Designing a nanobody against a Paenibacillus minor capsid protein

The target, a Paenibacillus minor capsid protein or one domain of it: MAFIPMHQTAVISPFTGNDPDYNEPQYGADYSLACRFDEGVKLVRNRNGEEVVSVGAFLFDKLADISINDRLTFTNELGTVTTYDPLTISVIRDFSGRPILTEVSV

The starting nanobody: QVQLVESGGGLVQTGGSLRLSCAASGRTDSISAMGWFRQAPGKEREFVSSILWRTGITFYANSVKGRFTISRDNAKNTVYLQMNSLKAEDTAVYYCAAADRGYGDYDSESDYDYWGQGTQVTVSS

Backbone model:
Amino acid sequence: MAFIPMHQTAVISPFTGNDPDYNEPQYGADYSLACRFDEGVKLVRNRNGEEVVSVGAFLFDKLADISINDRLTFTNELGTVTTYDPLTISVIRDFSGRPILTEVSV
Amino acid sequence: QVQLVESGGGLVQTGGSLRLSCAASGRTDSISAMGWFRQAPGKEREFVSSILWRTGITFYANSVKGRFTISRDNAKNTVYLQMNSLKAEDTAVYYCAAADRGYGDYDSESDYDYWGQGTQVTVSS
Repeated sequence: MAFIPMHQTAVISPFTGNDPDYNEPQYGADYSLACRFDEGVKLVRNRNGEEVVSVGAFLFDKLADISINDRLTFTNELGTVTTYDPLTISVIRDFSGRPILTEVSV
Repeated sequence: QVQLVESGGGLVQTGGSLRLSCAASGRTDSISAMGWFRQAPGKEREFVSSILWRTGITFYANSVKGRFTISRDNAKNTVYLQMNSLKAEDTAVYYCAAADRGYGDYDSESDYDYWGQGTQVTVSS
């Protein structure tokens, strides 16, 4: 069981590298992960040290197989499909150090 | 629908080294992690090491940290376990495992969906 309820689904498009001829991002086969998506505007600090605006966060169980260059696609209850690029990825751990959640700010 | 074949087991003296290989075939594009477990006679199978397929992040059981190194060759769908400074306690059947669910702790048997047949490692004094 997940640490918190995971009633939503995110589709992950895993980054596999750039096209060597055109230097364009390439993606492998999509897969789905159960998640919780919390909408909310906040400032986060990206990997370049820049403050950027986050519009929400995905929570996944344990250690999710998601990289900073992946794409996340989410369909809300109204059927709106939105594609997100990760801004930050963090692992939330219990006091024993075991991973309980992966948080992806988008 | 993923098949795993281990190789590289054998007999080695205490202090010696051995390299295990595990080749994956079938629907390998869905693999998110691969790892190694071992089972000594009369004992429960225990976690040894694992590697996340896309990021290369590795995990080790405390008993093998500093002595064993896991690595991967994504082009060959193969994971390796370099075992150095081997001890009698390392004697076991070593099993390769693969996960295709995209999340987990990766240090528990329940995180893995596919298993190899095992390869015997025997460390003698």

The target site includes strand residues Y31, L33, D61 and V91, loop residue P14, and loops spanning K62 to S67 and S96 to P99. Numbering is sequential along each chain, with no antibody scheme. All structures here, and all gains and losses, are computed estimates rather than measurements.

Each mutant is built on, and compared with, the best design so far, called the template. Mutations are always in the binder. The first template is the starting nanobody, which has no reliably predicted position on the target.

1. R54T/Y103F/D107E shortens a CDR2 side chain and makes two conservative changes in CDR3. The old residues have no dependable contacts. The combination is expected to hurt and is dropped. Its placement is still uncertain, so contacts offer no explanation.

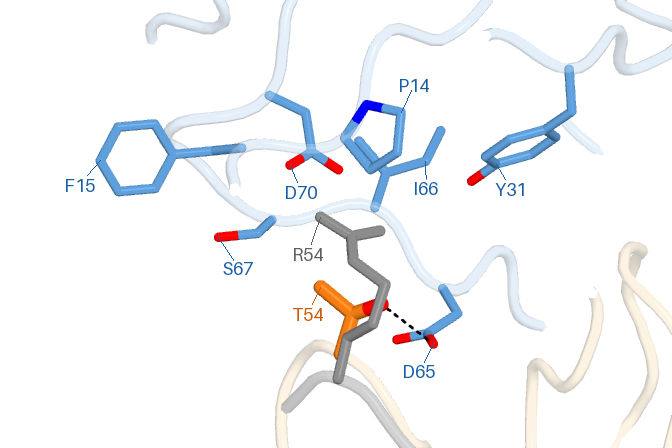
R54T near target P14, D65 and S67, with the old side chain gray, the new one orange and target residues blue. These views use one predicted model apiece and draw its polar contacts as dashes; only those that persist from model to model count as bonds in the text.

2. R54W/G104I/D107Q adds hydrophobic bulk to CDR2 and CDR3 and removes two charges, again where no contacts are established. This is expected to hurt. No trustworthy complex emerges to show why, and the template stays.

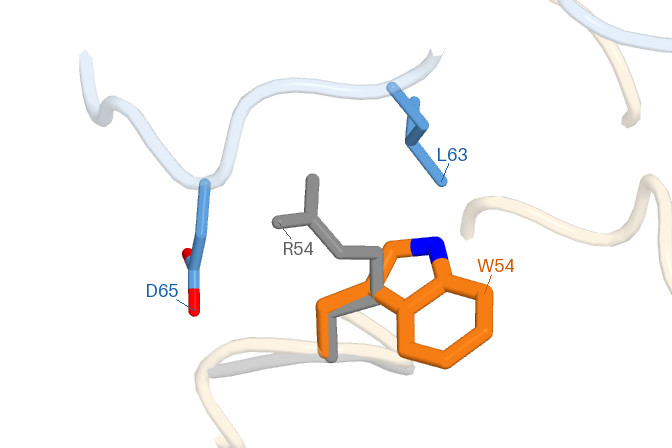
R54W near target L63 and D65, with the old binder laid onto the new pose.

3. Y103F/G104V/D111S removes a hydroxyl, a glycine and an acid from CDR3, none with a known partner. The mutant is expected to hurt and is set aside. Valine may restrict the loop, but with the docking unresolved this is only a guess.

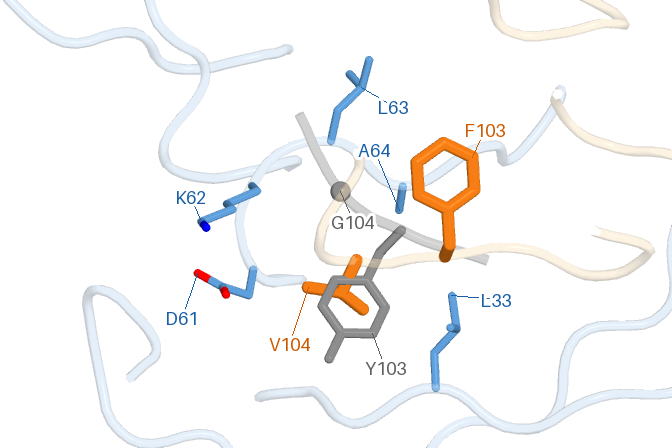
G104V and Y103F near target L33, D61, K62 and L63.

4. S32R/G102L/Y106R puts arginines into CDR1 and CDR3 and replaces a CDR3 glycine with leucine. The original residues have no assignable contacts. These changes are expected to hurt, so the start remains the template. Again no clear binding mode is available to interpret.

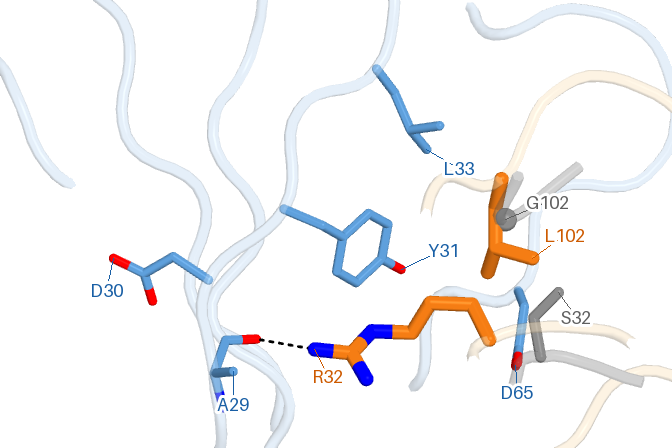
G102L and S32R near target Y31, L33 and D65.

5. R54N/T55A/Y103F trims two neighboring CDR2 side chains and removes a CDR3 hydroxyl, all at positions without defined partners. Together they are expected to help, and this becomes the template. A definite pose appears. Binder N54 lies against target P14 and D65, and both N54 and A55 make backbone hydrogen bonds to D65. The N54 side chain bonds to D65 too, while binder F103 rests on target D61. Y103F also occurs in mutants 1 and 3, so it is not sufficient alone. Compact CDR2 residues plausibly let the backbone approach the target's aspartate.

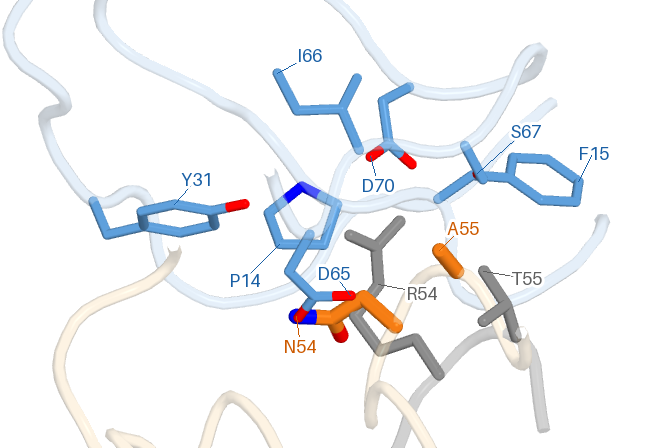
R54N and T55A near target P14, D65 and S67.

6. F59Y/D105S/Y106D adds a hydroxyl in CDR2 and moves a CDR3 acid one position along. Binder F59 and Y106 touch target L63, while D105 forms salt bridges with target K62 and R98. The set is expected to help and is carried forward. The pose shifts: Y59 reaches target L63, R98 and P99, S105 makes a backbone-to-backbone hydrogen bond with L63, and D106 contacts P99 and pairs with K62. Binder L52, R101 and D107 gain contacts with target L63, Y31 and R98, respectively. In exchange, binder N54 leaves P14, F103 eases off D61, and G102 loses its backbone bond to D65. The new arrangement probably covers L63 better while still offering the basic residues an acid.

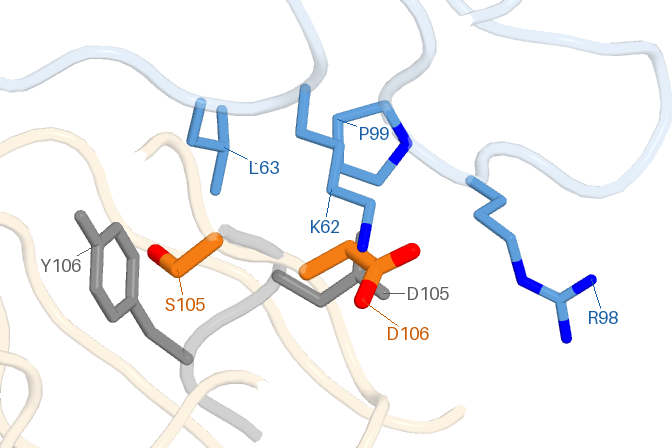
D105S and Y106D near target K62, L63, R98 and P99.

7. N54R/S105D restores two starting residues. Binder N54 hydrogen-bonds to target D65 and S67, and S105 bonds to the backbone of target L63. The pair is expected to hurt greatly and is discarded. The pose becomes unreliable. Arginine could in principle pair with D65, but may be too long to preserve asparagine's close bonds, and D105 may also contribute.

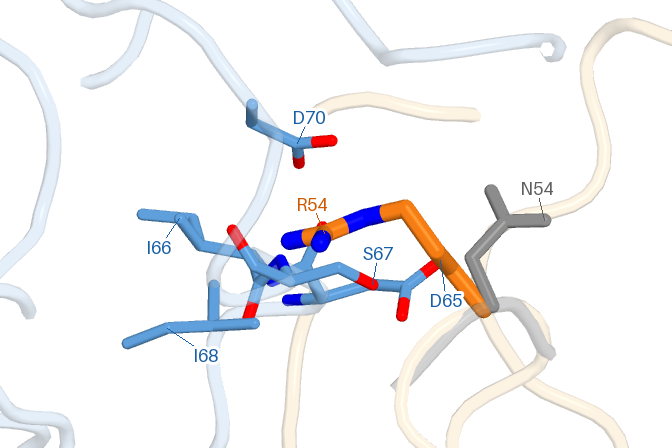
N54R near target D65 and S67, with the mutant laid onto the template's pose.

8. Y59F/S105D/D111A alters binder Y59, which lies against target L63, R98 and P99, along with S105 at the L63 backbone and D111, a salt-bridge partner of target K62. It is expected to hurt badly, and the template holds. No convincing complex remains. Losing the K62 pairing is one possible cause. F59 and D105 both occur in mutant 5, so any harm from them would depend on context.

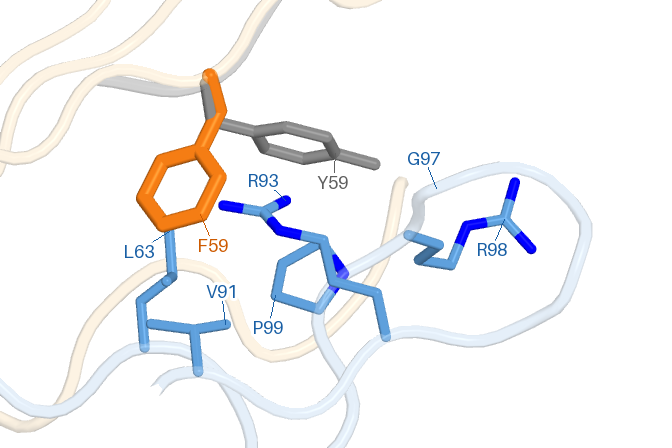
Y59F near target L63, R98 and P99, with the mutant laid onto the template's pose.

9. L52F/S105N enlarges binder L52, which sits against target L63 and D65, and S105, the backbone partner of L63. The enlargement is expected to hurt severely and is not kept. The nanobody no longer settles in a defined position. Either larger side chain might crowd the target loop.

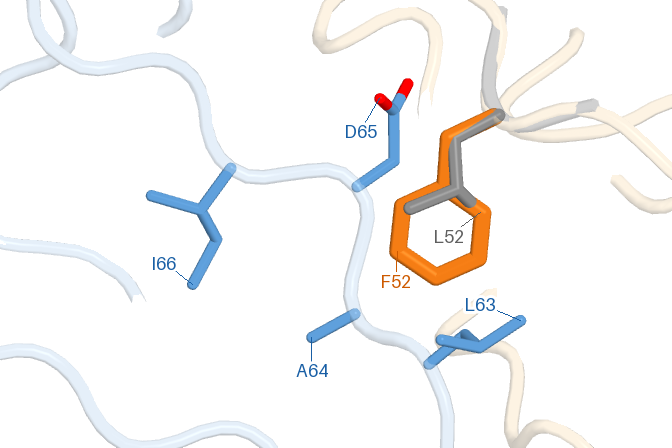
L52F near target L63 and D65, with the mutant laid onto the template's pose.

10. R101H/D106Y replaces two charged CDR3 residues with rings. Binder R101 leans on target Y31, and D106 touches P99 and forms a salt bridge with K62. This mutant is expected to hurt a great deal and is dropped. Its docking is uncertain. Histidine lacks arginine's reach, and tyrosine, though tolerated beside D105 in mutant 5, now leaves neither 105 nor 106 acidic. Either could matter.

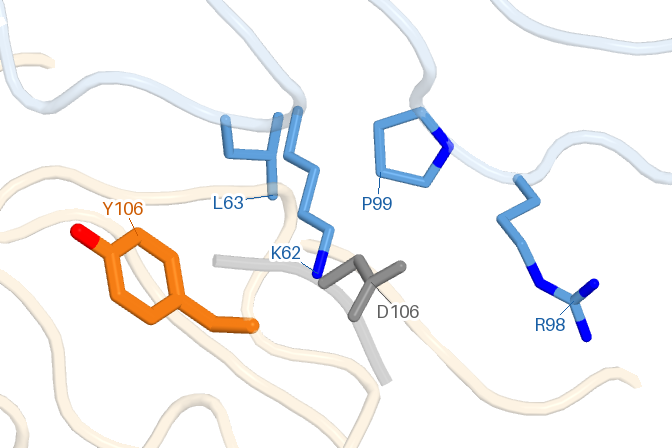
D106Y near target K62, R98 and P99, with the mutant laid onto the template's pose.

11. L52I/D100E/F103Q changes binder L52, in contact with target L63 and D65, and two CDR3 residues. D100 has no lasting partner, and F103 only grazes target L33 and L63. The trio is expected to help and becomes the template. I52 keeps the same partners, E100 still has none, and Q103 brushes L33. These contacts do not explain the gain, although glutamine may suit a lightly engaged position better than a hydrophobic ring.

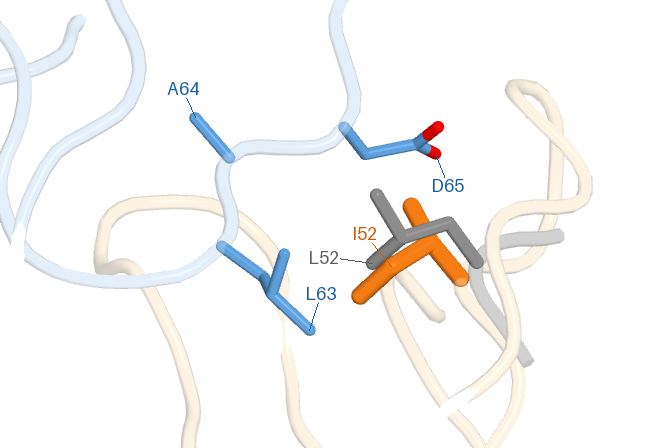
L52I near target L63, A64 and D65.

12. I31S/S32V/Y59H changes two CDR1 residues that skim target D65, plus binder Y59 against target L63, R98 and P99. It is expected to hurt substantially, leaving the template unchanged. The predicted placement loses its definition. A smaller, more polar histidine may cover L63 and P99 poorly, but the CDR1 mutations could share the blame.

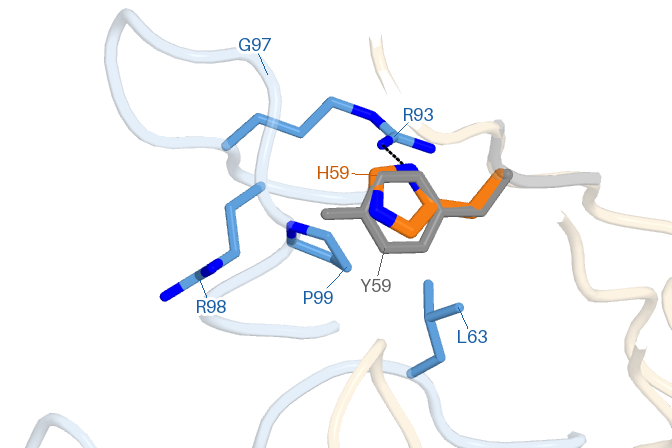
Y59H near target L63, R98 and P99.

13. R101H/S105D alters binder R101, now touching target P14 and Y31, and S105 at the target's L63 backbone. The two are expected to hurt sharply and are rejected. No dependable pose is found. Besides the shorter reach at 101, D105 creates a run of three acids with binder D106 and D107, which might distort CDR3. That run is absent from mutant 5.

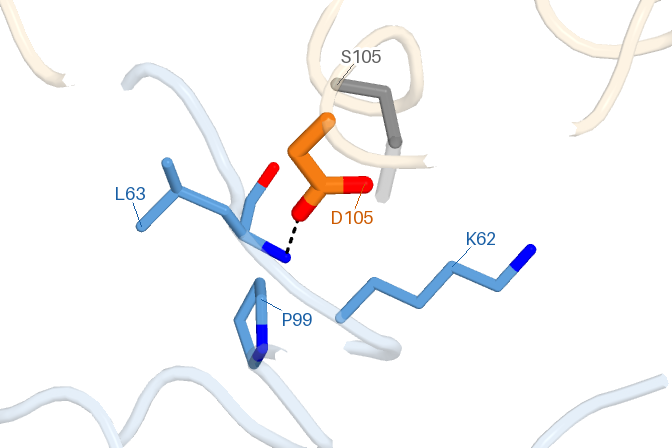
S105D near target K62, L63 and P99.

14. I52L/S108R returns leucine to the CDR2 position against target L63 and D65 and replaces a CDR3 serine that just reaches target K62. This is expected to help, and the mutant becomes the template. L52 keeps both contacts. However, binder R108 sits near the like charges of target K62 and R98, and binder D106 loses its salt bridge to K62, though it pairs with R98. The contacts do not account for the improvement. Arginine might stabilize the binder's own acidic loop, but its effect is not separated from leucine's.

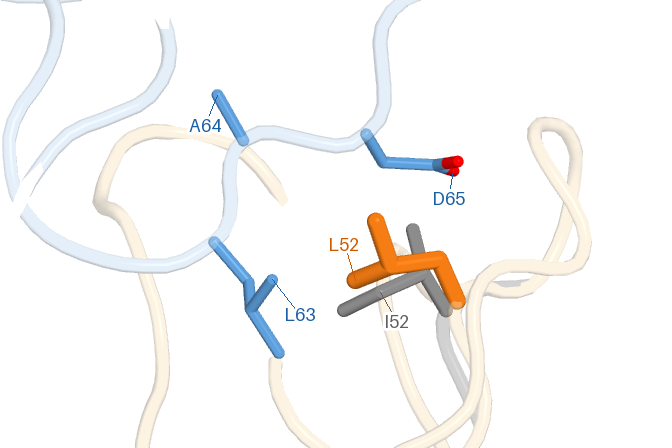
I52L near target L63, A64 and D65.

15. G102S/G104W/S105A rebuilds part of CDR3. Binder G102 lightly touches target Y31, S32 and L33, G104 skims target D61, K62 and L63, and S105 bonds to the L63 backbone. The result is expected to hurt heavily and is not adopted. W104 nestles against target L33, L63 and A64, and binder A55 gains contact with D65. But S102 has no stable partner, A105 lacks the backbone bond, and binder Y59 and R101 let go of L63 and P14. The tryptophan may win its contacts by displacing more useful ones.

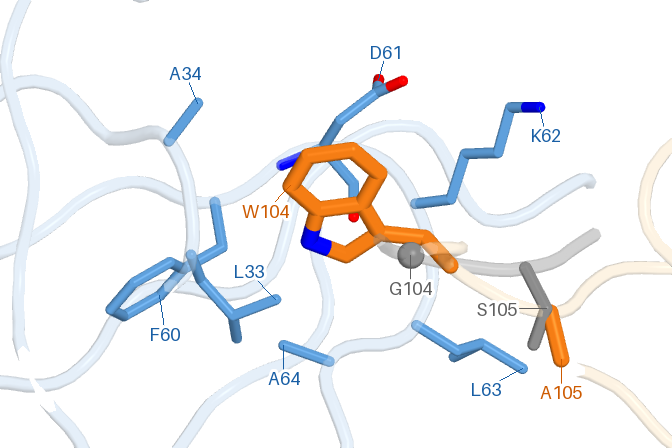
G104W and S105A near target L33, K62, L63 and A64.

16. W53S/N54S/S105D changes binder W53, at the edge of target D65, N54, hydrogen-bonded to D65 and S67, and S105, bonded to L63. These mutations are expected to hurt considerably, and the template stays. The complex becomes ill-defined. Serine may not reproduce asparagine's bonds, tryptophan may support the CDR2 fold, and D105 again complicates the reading.

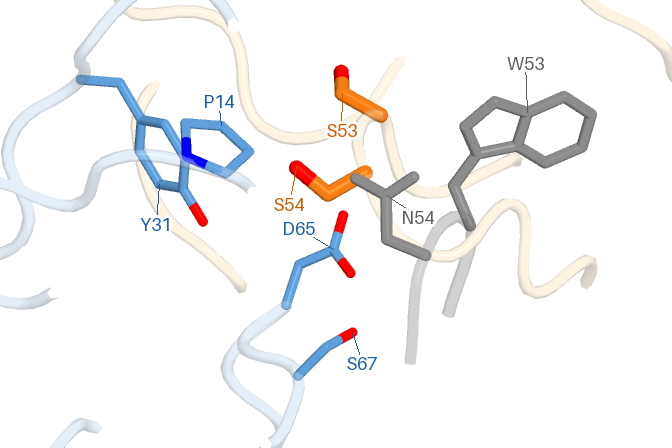
N54S and W53S near target P14, Y31, D65 and S67.

17. I31F/L52N/G104A makes one change in each CDR. Binder I31 grazes target D65, L52 rests against L63 and D65, and G104 skims D61, K62 and L63. The mutant is expected to hurt markedly and is discarded. F31 and N52 retain their partners, A104 touches K62 and makes a backbone hydrogen bond to it, and binder A55 and I57 gain contacts with D65 and L63. As in mutant 15, binder Y59 loses L63 and R101 loses P14. Both mutants replace G104, suggesting that a side chain there shifts the fit. Polar N52 may also suit L63 poorly.

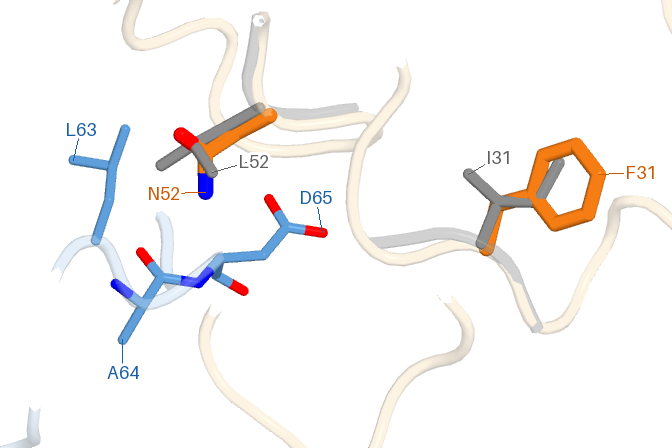
L52N and I31F near target L63, A64 and D65.

18. A55S/S105D/R108Y changes binder A55 and S105, which make backbone hydrogen bonds to target D65 and L63, and R108, near target K62 and R98. The combination is expected to hurt strongly and is not retained. Despite removing a like-charge encounter, it has no credible pose. Every mutant that restores D105 beside D106 fares this way, which makes that mutation a suspect, although it is never tested alone.

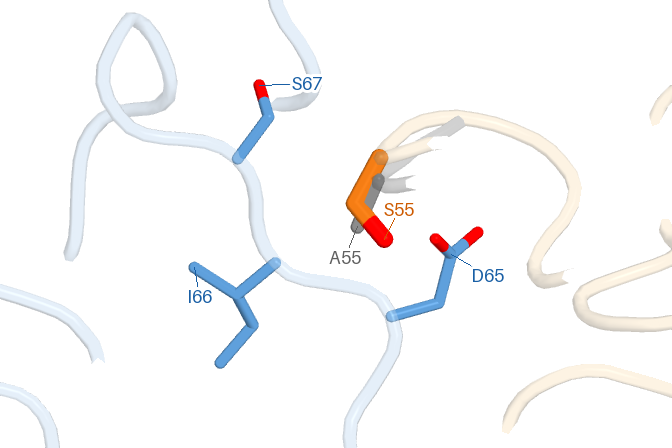
A55S near target D65, I66 and S67.

The best design overall is mutant 14, which carries R54N/T55A/F59Y/D100E/Y103Q/D105S/Y106D/S108R relative to the start. It has a confidently modelled interface and is predicted to be far better than the starting nanobody.

Its sequence: QVQLVESGGGLVQTGGSLRLSCAASGRTDSISAMGWFRQAPGKEREFVSSILWNAGITYYANSVKGRFTISRDNAKNTVYLQMNSLKAEDTAVYYCAAAERGQGSDDRESDYDYWGQGTQVTVSS

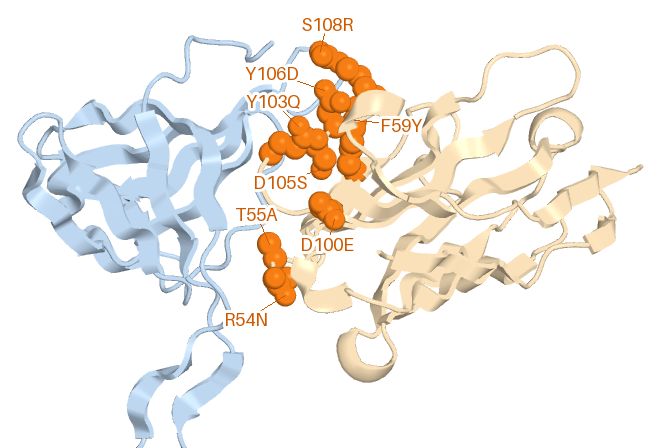
The final complex, with the target pale blue, the binder pale orange and side chains that differ from the start as orange spheres.

The predictions favor a binder that holds the target's K62 to S67 loop with both CDR2 and CDR3. Target D65 and S67 take hydrogen bonds from compact binder residues, N54 to both and A55 to D65. Target L63 is best served by leucine or isoleucine at binder position 52, tyrosine at 59, which also reaches R98 and P99, and serine at 105 with its backbone bond. Binder I57 covers target V91, and the long R101 spans target P14 and Y31. The target's basic residues favor well-placed acids: binder D106 and D107 for R98, and D111 for K62. R108 belongs to the best design, but its contacts give no reason to add positive charge in general.

The predictions argue against bulk at binder position 54, aromatic or polar residues at 52, histidine at 59 or 101, a side chain at 104, and especially aspartate at 105 beside D106. Each warning is an inference from mutations made in groups.